Redesigning a minibinder against prefoldin subunit alpha

The starting design was a 68-residue minibinder, two helices and a tail, set against prefoldin subunit alpha from Methanopyri.

Target sequence: MAEKKNEQEIQQELQRLIAEINRLQGQMEAINAQIDLIESSISELNRVEETLKGVKELEGDEEVLVPVGAQSFVRACVTDTERVIVGIGAGVAVERTIDEALESIDDQRQELEKARAEAQQKLQELAQELQEKQRKAQELAQQLEGAQRIAQQSGGG

Starting design: SEELVEALVELFAEFNKELLELMQELIDNMGDEEAQEEIREEIRELKEAYKEIIQEFAKENPGVIFIS

In silico complex, binder last:
């Protein structure tokens, strides 16, 4: 009777830990997905920066190829190499100089890098917590195995 | 004018910053479904408020471009 209560207590705690481990793993997957989105946004800003610097260097009516999908392009000329049209959401855009746009890109990148660092810190904290709970679950699994073996030797009581 | 454009750009930057802060709150409140839903509602409200402000500002200022 007392041995069976100890086994039941160990089983309950082990089940709780397994549930916590599964929740932590899910949380870490969600944080990783968020970090991937932030890194994709940073990569997009880097590509825009490179493109704007290239536009700034264009001479007059040089032709560029504009992708239209399915590995197809149209020829175009950049008619204004000093100012660009920058979207600000809600279906609206404003005109800015390339230098102003580049400054805004730098500011946006800094905010994204800060957000990435904060998410990475949380991920590391959860990874440490996961490792500790996995260690504790392994210990309880060993204790449960021992309790079950003793119960079987005593005649399955 | 340039002052109006600068104000819109600053509003966009603040909107993006606030959005990132709410996304971090989603991370900080994982495992709390009620908090998660409240934060998602705050994100939706932020996006809608920003949309209304920008569209109203755009109607009053001929220097902006509609792209949708």
């Amino acid at each position: 009777m007392a041995e069976k209560k100890n086994e039941q207590e160990i089983q309950q705690e082990l089940q709780r830990l397994i549930a916590e481990i599964n929740r932590l793993q899910g949380q870490m997957e969600a944080i990783n997905a968020q970090i991937d989105l932030i890194e994709s946004s940073i990569s997009e800003l880097n590509r825009v920066e490179e493109t704007l610097k290239g536009v700034k260097e264009l001479e007059g009516d040089e032709e560029v190829l504009v992708p239209v999908g399915a590995q197809s392009f149209v020829r175009a000329c950049v008619t204004d190499t000093e100012r660009v049209i920058v979207g600000i959401g809600a279906g609206v855009a404003v005109e800015r100089t390339i230098d102003e746009a580049l400054e805004s890109i730098d500011d946006q990148r800094q905010e994204l890098e800060k957000a990435r660092a904060e998410a990475q810190q949380k991920l590391q904290e959860l990874a440490q917590e996961l490792q500790e709970k996995q260690r504790k679950a392994q210990e309880l699994a060993q204790q449960l195995e021992g309790a079950q073996r003793i119960a079987q030797q005593s005649g399955g009581g | 004018s340039e002052e109006l454009v600068e104000a819109l750009v600053e509003l966009f930057a603040e909107f993006n910053k606030e959005l990132l802060e709410l996304m971090q709150e989603l991370i900080d409140n994982m495992g709390d479904e009620e908090a998660q839903e409240e934060i998602r509602e705050e994100i939706r409200e932020l996006k809608e408020a920003y949309k209304e402000i920008i569209q109203e500002f755009a109607k009053e200022n001929p220097g902006v471009i509609f792209i949708s």

The binder's first helix ran from the target's strands, at Ile88, Val94 and Arg96, to the target's helices, around Ile31, Gln34 and Leu112. Its second helix covered target Ile88, Ala90 and Val92, and its tail made backbone hydrogen bonds with target Gly91 and Ala93. Below, residues belong to the binder unless assigned to the target. However plausible, all structures and binding effects here were computed, not measured.

1. The Asp28Tyr/Tyr50Gly mutant was classified as reducing predicted affinity. Tyr28 reached target Gln27, Ile31 and Lys122, but Gly50 gave up the tyrosine's packing against target Ile88 and its hydrogen bond to that residue's backbone. Ile54 also lost target Ile88. These losses, with a flexible glycine in a helix, probably outweighed the gain.

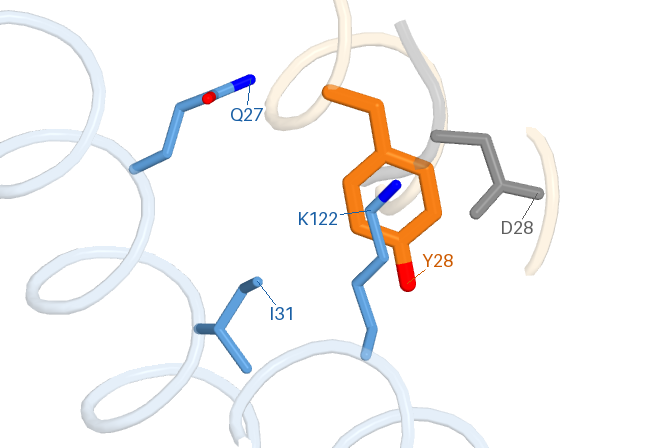
Asp28Tyr near target Gln27, Ile31 and Lys122, with the old side chain gray, the new one orange and target residues blue. Dashes in these pictures mark polar contacts in a single prediction; the text follows the consensus of the predictions, so the two can differ.

2. Against the target, Lys17Tyr/Ile27Val/Ala58Pro was predicted to perform far worse than the incumbent. The design could not be placed reliably, so its contacts were unknown. Proline may have disrupted the second helix, while valine shortened a side chain that had met target Ile31, Gln34 and Lys122.

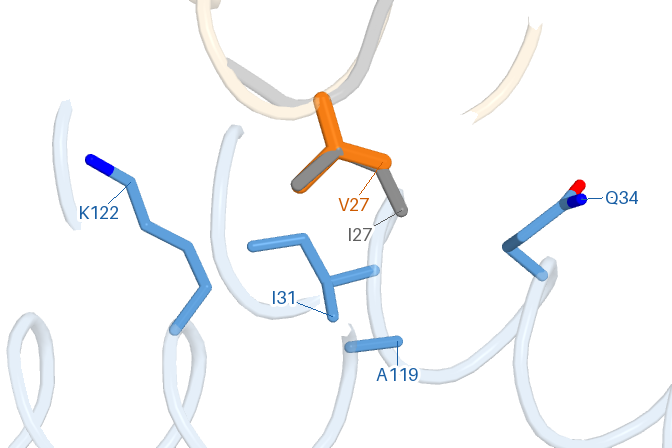
Ile27Val, overlaid on the incumbent's pose, with target Ile31, Gln34, Ala119 and Lys122.

3. Carrying Lys17Leu/Lys51Arg, the modelled complex appeared about as stable as the incumbent. The lysines had rested against target Glu111 and Ala90, respectively, which their replacements only grazed. Leu20 gained target Gln34 and Ile38, perhaps compensating. The starting design was retained.

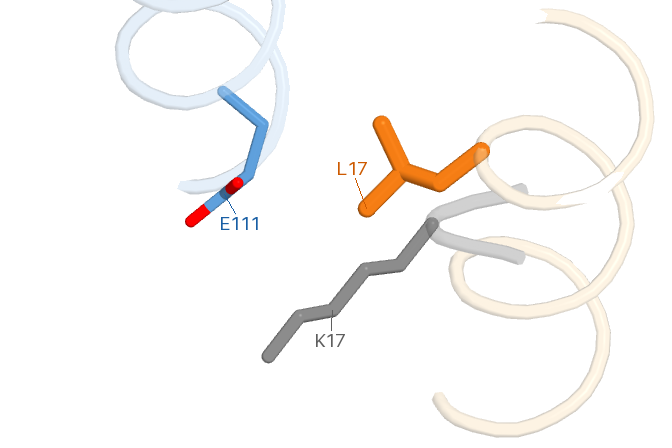
Lys17Leu beside target Glu111.

4. With Val5Ile/Phe12Tyr/Met30Tyr in place, predicted binding rose, and this design became the incumbent. Ile5 and Tyr12 kept their predecessors' partners, target Val94 and Ile88. Where Met30 had met only target Gln27, Tyr30 also covered target Gly26 and made a backbone hydrogen bond to target Arg23. A flat ring may suit the open helix surface at a glycine, although any of the three edits could have contributed.

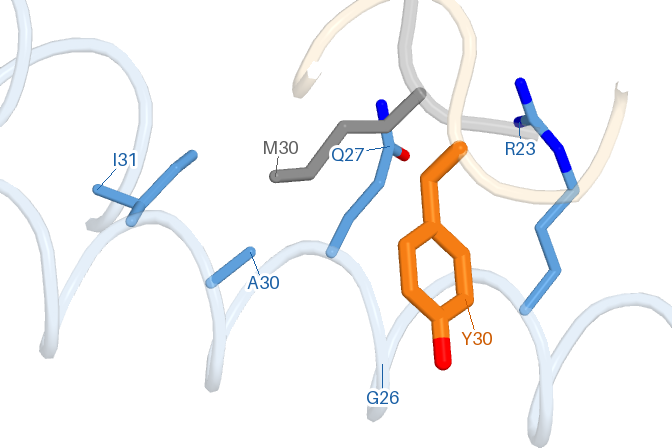
Met30Tyr with target Arg23, Gly26, Gln27, Ala30 and Ile31.

5. Prediction classed Leu20Phe/Asp28Asn as affinity-reducing. Phe20 exchanged the leucine's contact with target Leu112 for target Gln34, Ile38 and Ala115. Neutral Asn28 could not keep the salt bridge that Asp28 made with target Lys122 in the incumbent. Either the lost charge pair or the bulkier ring could have been responsible.

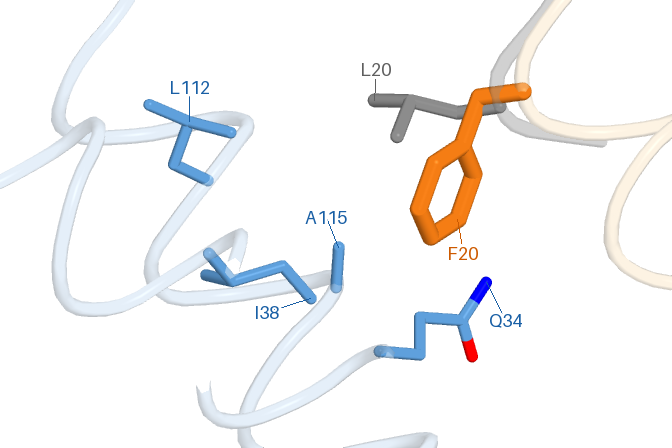
Leu20Phe among target Gln34, Ile38, Leu112 and Ala115.

6. The Leu8Trp/Ile67Leu variant was predicted to perform far worse against the target than the incumbent. Trp8 kept target Ile88 and added target Val94, while Leu67 preserved the packing along target Gly91 to Ala93 and the backbone hydrogen bond. The contacts did not explain so large a decline.

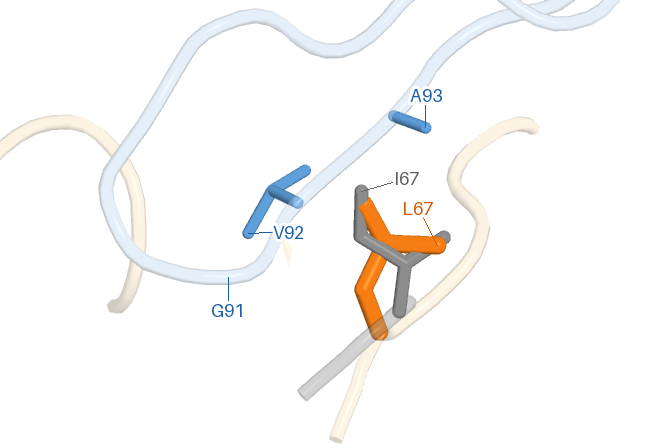
Ile67Leu alongside target Gly91, Val92 and Ala93.

7. With Glu37Ala/Ile54Ala, the computed complex seemed about as stable as the incumbent, which was kept. Position 37 had no lasting contact in either form. Ile54 had lain against target Ile88, Ala90 and Val92, whereas alanine merely brushed the last two. Tyr50 picked up target Ala90, possibly offsetting the smaller side chain.

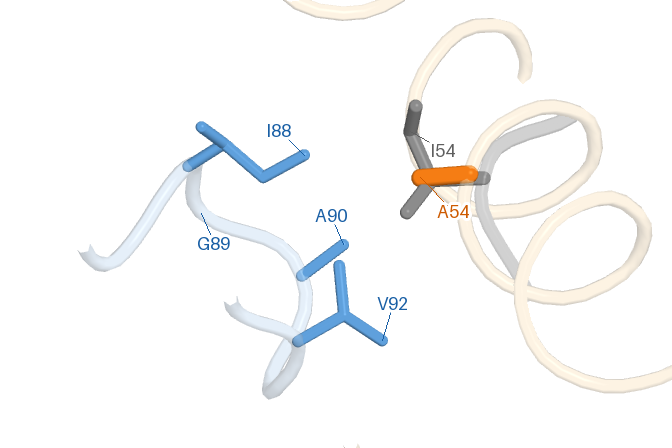
Ile54Ala with target Ile88, Gly89, Ala90 and Val92.

8. Once Glu6Lys/Tyr12Ile/Lys17Leu was introduced, predicted binding fell sharply, and no dependable arrangement emerged. Glu6 had formed a salt bridge with target Arg96, so lysine probably turned attraction into repulsion. Removing the Tyr12 ring from target Ile88 may have added to the cost. Leu17, tolerated in design 3, was a less likely cause.

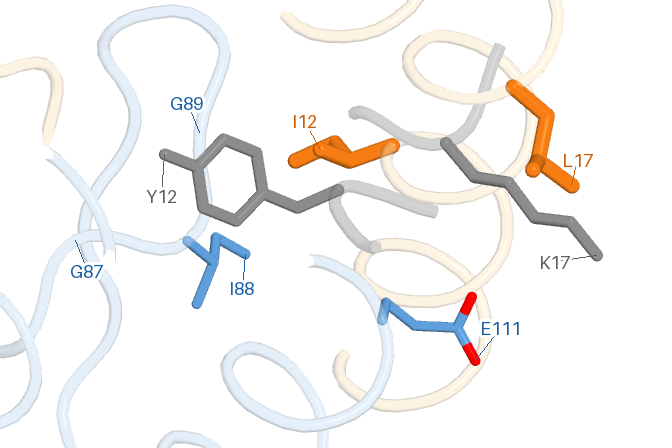
Tyr12Ile and Lys17Leu with target Gly87, Ile88, Gly89 and Glu111.

9. The Leu8Met/Lys17Arg/Phe66Tyr mutant was predicted to be affinity-neutral and was not carried forward. Met8 and Tyr66 preserved the nonpolar contacts with target Ile88 and Val92, respectively. Arg17 turned a glancing contact with target Glu111 into a salt bridge, while Ala58 lost target Val92. An added charge pair thus did not guarantee a better design.

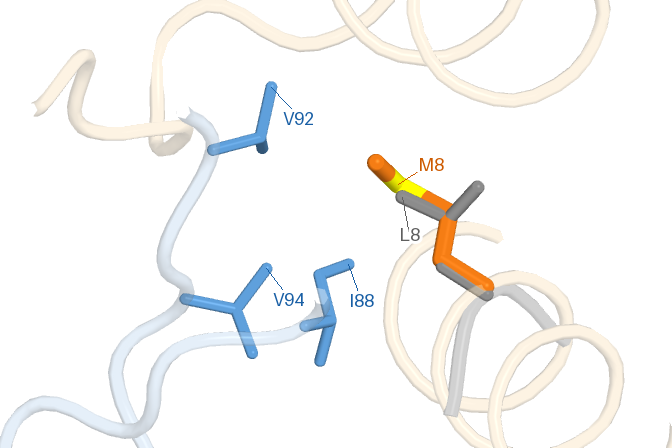
Leu8Met near target Ile88, Val92 and Val94.

10. Against the target, Ala58Glu/Phe66Arg fared far worse than the incumbent in prediction, and its placement was uncertain. Both original residues had leaned on target Val92. Surrounding that hydrophobic side chain with charges was probably unfavorable, because charged groups are costly to withdraw from water.

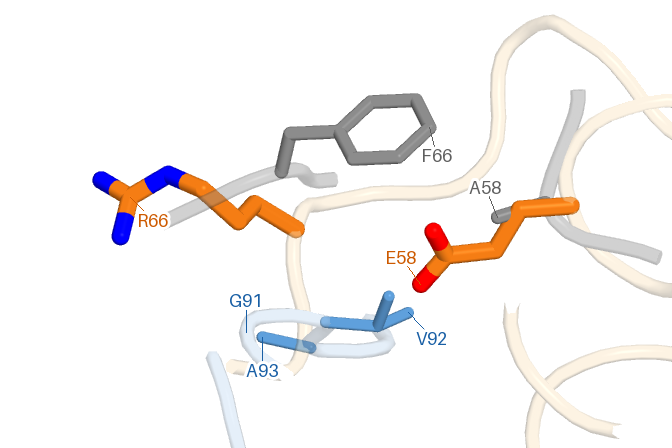
Ala58Glu and Phe66Arg, overlaid on the incumbent's pose, with target Gly91, Val92 and Ala93.

11. Carrying Met23Phe/Ile54Phe, the modelled complex appeared far less stable than the incumbent and had no trustworthy geometry. Met23 had only skimmed target Gln34, while Ile54 had fitted against target Ile88, Ala90 and Val92. Since alanine had been tolerated at 54, crowding by one or both rings was a reasonable inference.

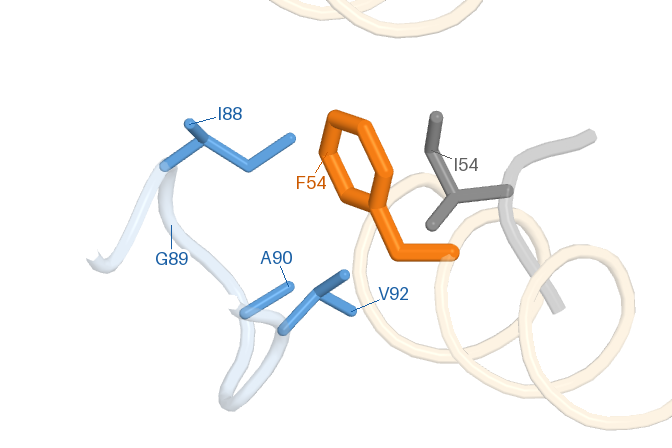
Ile54Phe with target Ile88, Gly89, Ala90 and Val92.

12. With Glu2Val/Tyr12Gln in place, computed binding fell. Val2 removed a negative charge near target Glu100 but made no lasting contact itself. Gln12 still touched target Ile88, while Ile67 lost target Val92 and Lys17 came near the like charge of target Lys114. A polar amide was probably a poorer cover for isoleucine than an aromatic ring.

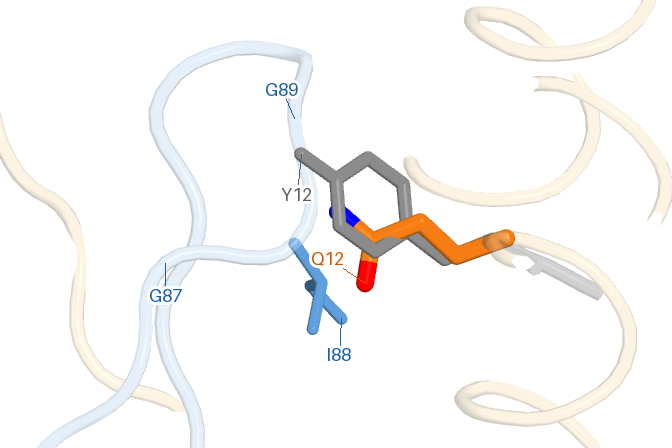
Tyr12Gln beside target Gly87, Ile88 and Gly89.

13. The Gln24Phe/Ile65Leu mutant was classified as enhancing predicted affinity and became the incumbent. Gln24 had scarcely reached target Gln34, but Phe24 settled against target Gln34, Ile38 and Ala119, as Ile27 released the first of these. Leu65 retained the contacts with target Ile85 and Ala93, including the backbone hydrogen bond. A ring spanning two target helices was the likelier source of the gain, though neither edit was tested alone.

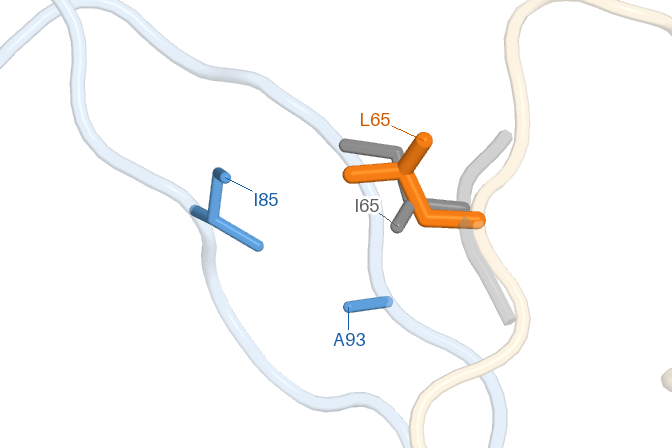
Ile65Leu with target Ile85 and Ala93.

14. Against the target, Glu6Asp/Lys51Phe/Phe66Val was expected to perform on par with the incumbent, which stayed. Asp6 preserved the salt bridge with target Arg96, although it lay near the like charge of target Glu100. Phe51 met target Ala90 as lysine had, and Val66 gave up target Val92. Apparently either acid could serve at 6, and the ring at 66 was dispensable.

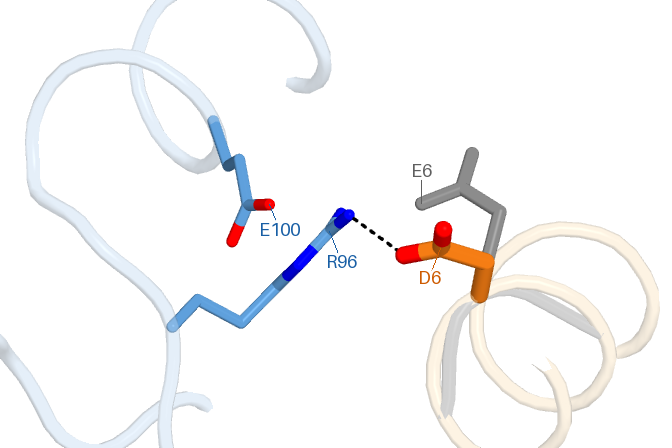
Glu6Asp near target Arg96 and Glu100.

15. Bearing Tyr12Leu/Ser68Leu, the predicted complex looked less stable than the incumbent. Leu12 still met target Ile88, Leu68 lost the serine's faint contact with target Gly91, and Val64 left target Val94. These modest changes explained little, but the result hinted that hydrophobicity alone was insufficient at 12.

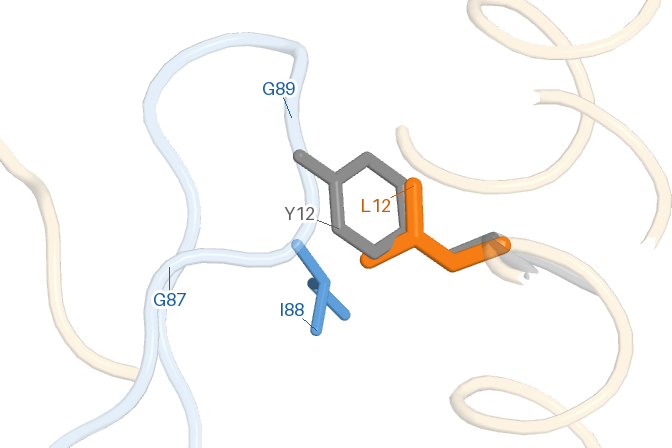
Tyr12Leu beside target Gly87, Ile88 and Gly89.

16. With Tyr12Ile/Ile27Leu, predicted binding dropped. Ile12 touched target Gly89 and Val92 as well as target Ile88, and Leu27 shifted its packing from target Gln27 to target Gln34. Despite further gains elsewhere, Phe24 lost target Ile38, Tyr30 lost target Arg23, and Tyr50 lost its hydrogen bond to the backbone of target Ile88. The new contacts seemingly displaced more useful ones.

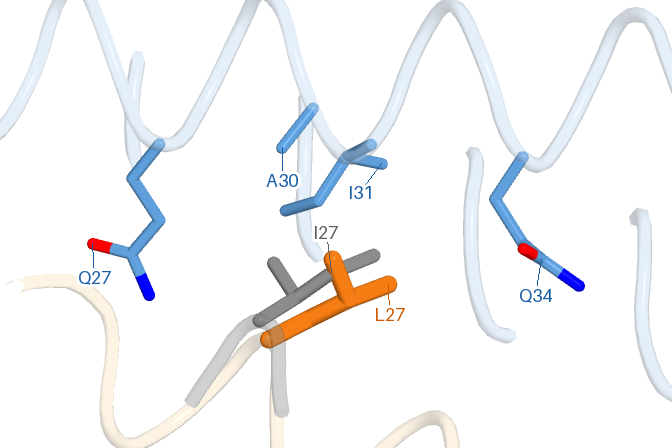
Ile27Leu among target Gln27, Ala30, Ile31 and Gln34.

17. Prediction classed Met23Pro/Gly63Glu as affinity-enhancing, and both edits were carried forward. Pro23 pressed against target Gln34, which methionine had only grazed, while position 63 remained without a steady partner. Leu20 gained target Leu112, and Leu65 lost its packing with target Ala93. Proline usually disturbs a helix, but here a local adjustment may have improved the fit; the contacts did not settle the cause.

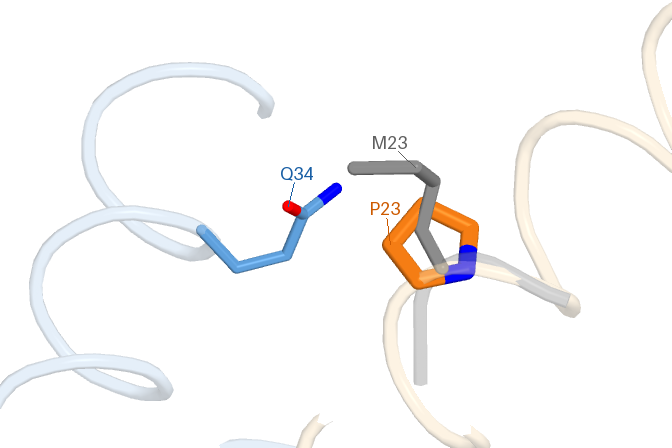
Met23Pro beside target Gln34.

18. The Ile54Ala/Phe66Gln variant was predicted to perform about as well as the incumbent and was not adopted. Ala54 kept target Val92 but lost target Ile88 and Ala90. Gln66 left target Val92, while Leu65 regained its packing with target Ala93. As in designs 7 and 14, positions 54 and 66 seemed not to need their bulk.

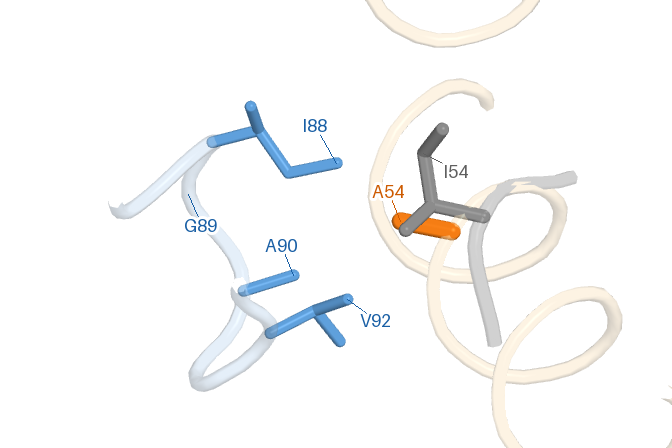
Ile54Ala near target Ile88, Gly89, Ala90 and Val92.

19. Carrying Glu41Gln/Lys51Ala, the modelled complex appeared about as stable as the incumbent, which was retained. Position 41 had no persistent contact before or after, and Ala51 hardly reached target Ala90, where lysine had rested. With arginine and phenylalanine also tolerated there, that contact probably contributed little.

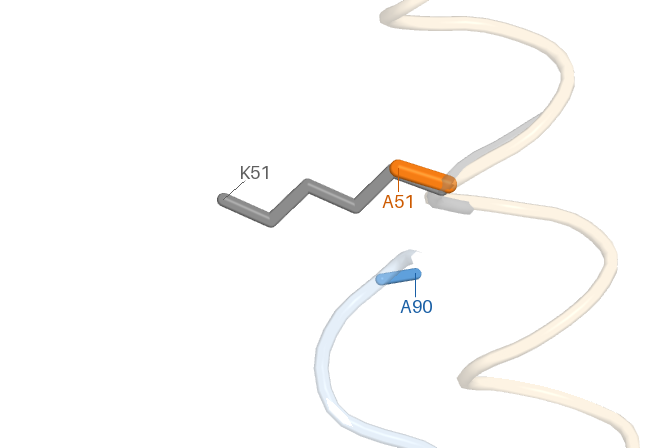
Lys51Ala beside target Ala90.

The best overall was design 17, which had accumulated Val5Ile/Phe12Tyr/Met23Pro/Gln24Phe/Met30Tyr/Gly63Glu/Ile65Leu. It was predicted to bind far better than the starting design, with a confidently modelled interface.

Final design: SEELIEALVELYAEFNKELLELPFELIDNYGDEEAQEEIREEIRELKEAYKEIIQEFAKENPEVLFIS

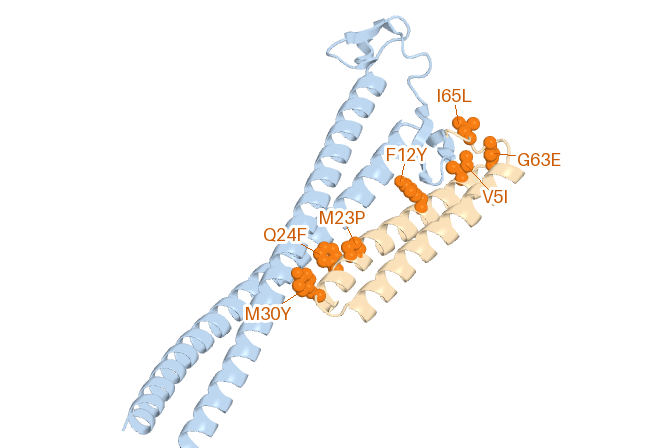
The final complex, with the target pale blue, the binder pale orange and side chains that differ from the start as orange spheres.

Because edits always came in groups, the preferences at single positions remained inferences. Along the target's strands, the predictions favored nonpolar cover: Ile5 on target Val94, Leu8 and an aromatic Tyr12 on target Ile88, and a small Ala58 on target Val92. Around this patch they favored an acid at 6 for target Arg96, Tyr50 hydrogen-bonded to the backbone of target Ile88, and a tail whose residues 65 and 67 paired, backbone to backbone, with target Ala93 and Gly91.

Along the target's helices, the predictions favored aliphatic side chains at 20 and 27, for target Leu112 and Ile31, and a compact Pro23 at target Gln34. They also favored rings at 24, between target Ile38 and Ala119, and at 30, over target Gly26, with Asp28 paired to target Lys122.

Positions 17, 51 and 66 accepted several side chains without predicted gain, and 54 could shrink to alanine. The predictions disfavored designs that removed the ring at 12 or 50, removed the negative charge at 6 or 28, replaced Ile27, put large aromatics at 8, 20, 23 or 54, or brought proline or charges up against target Val92.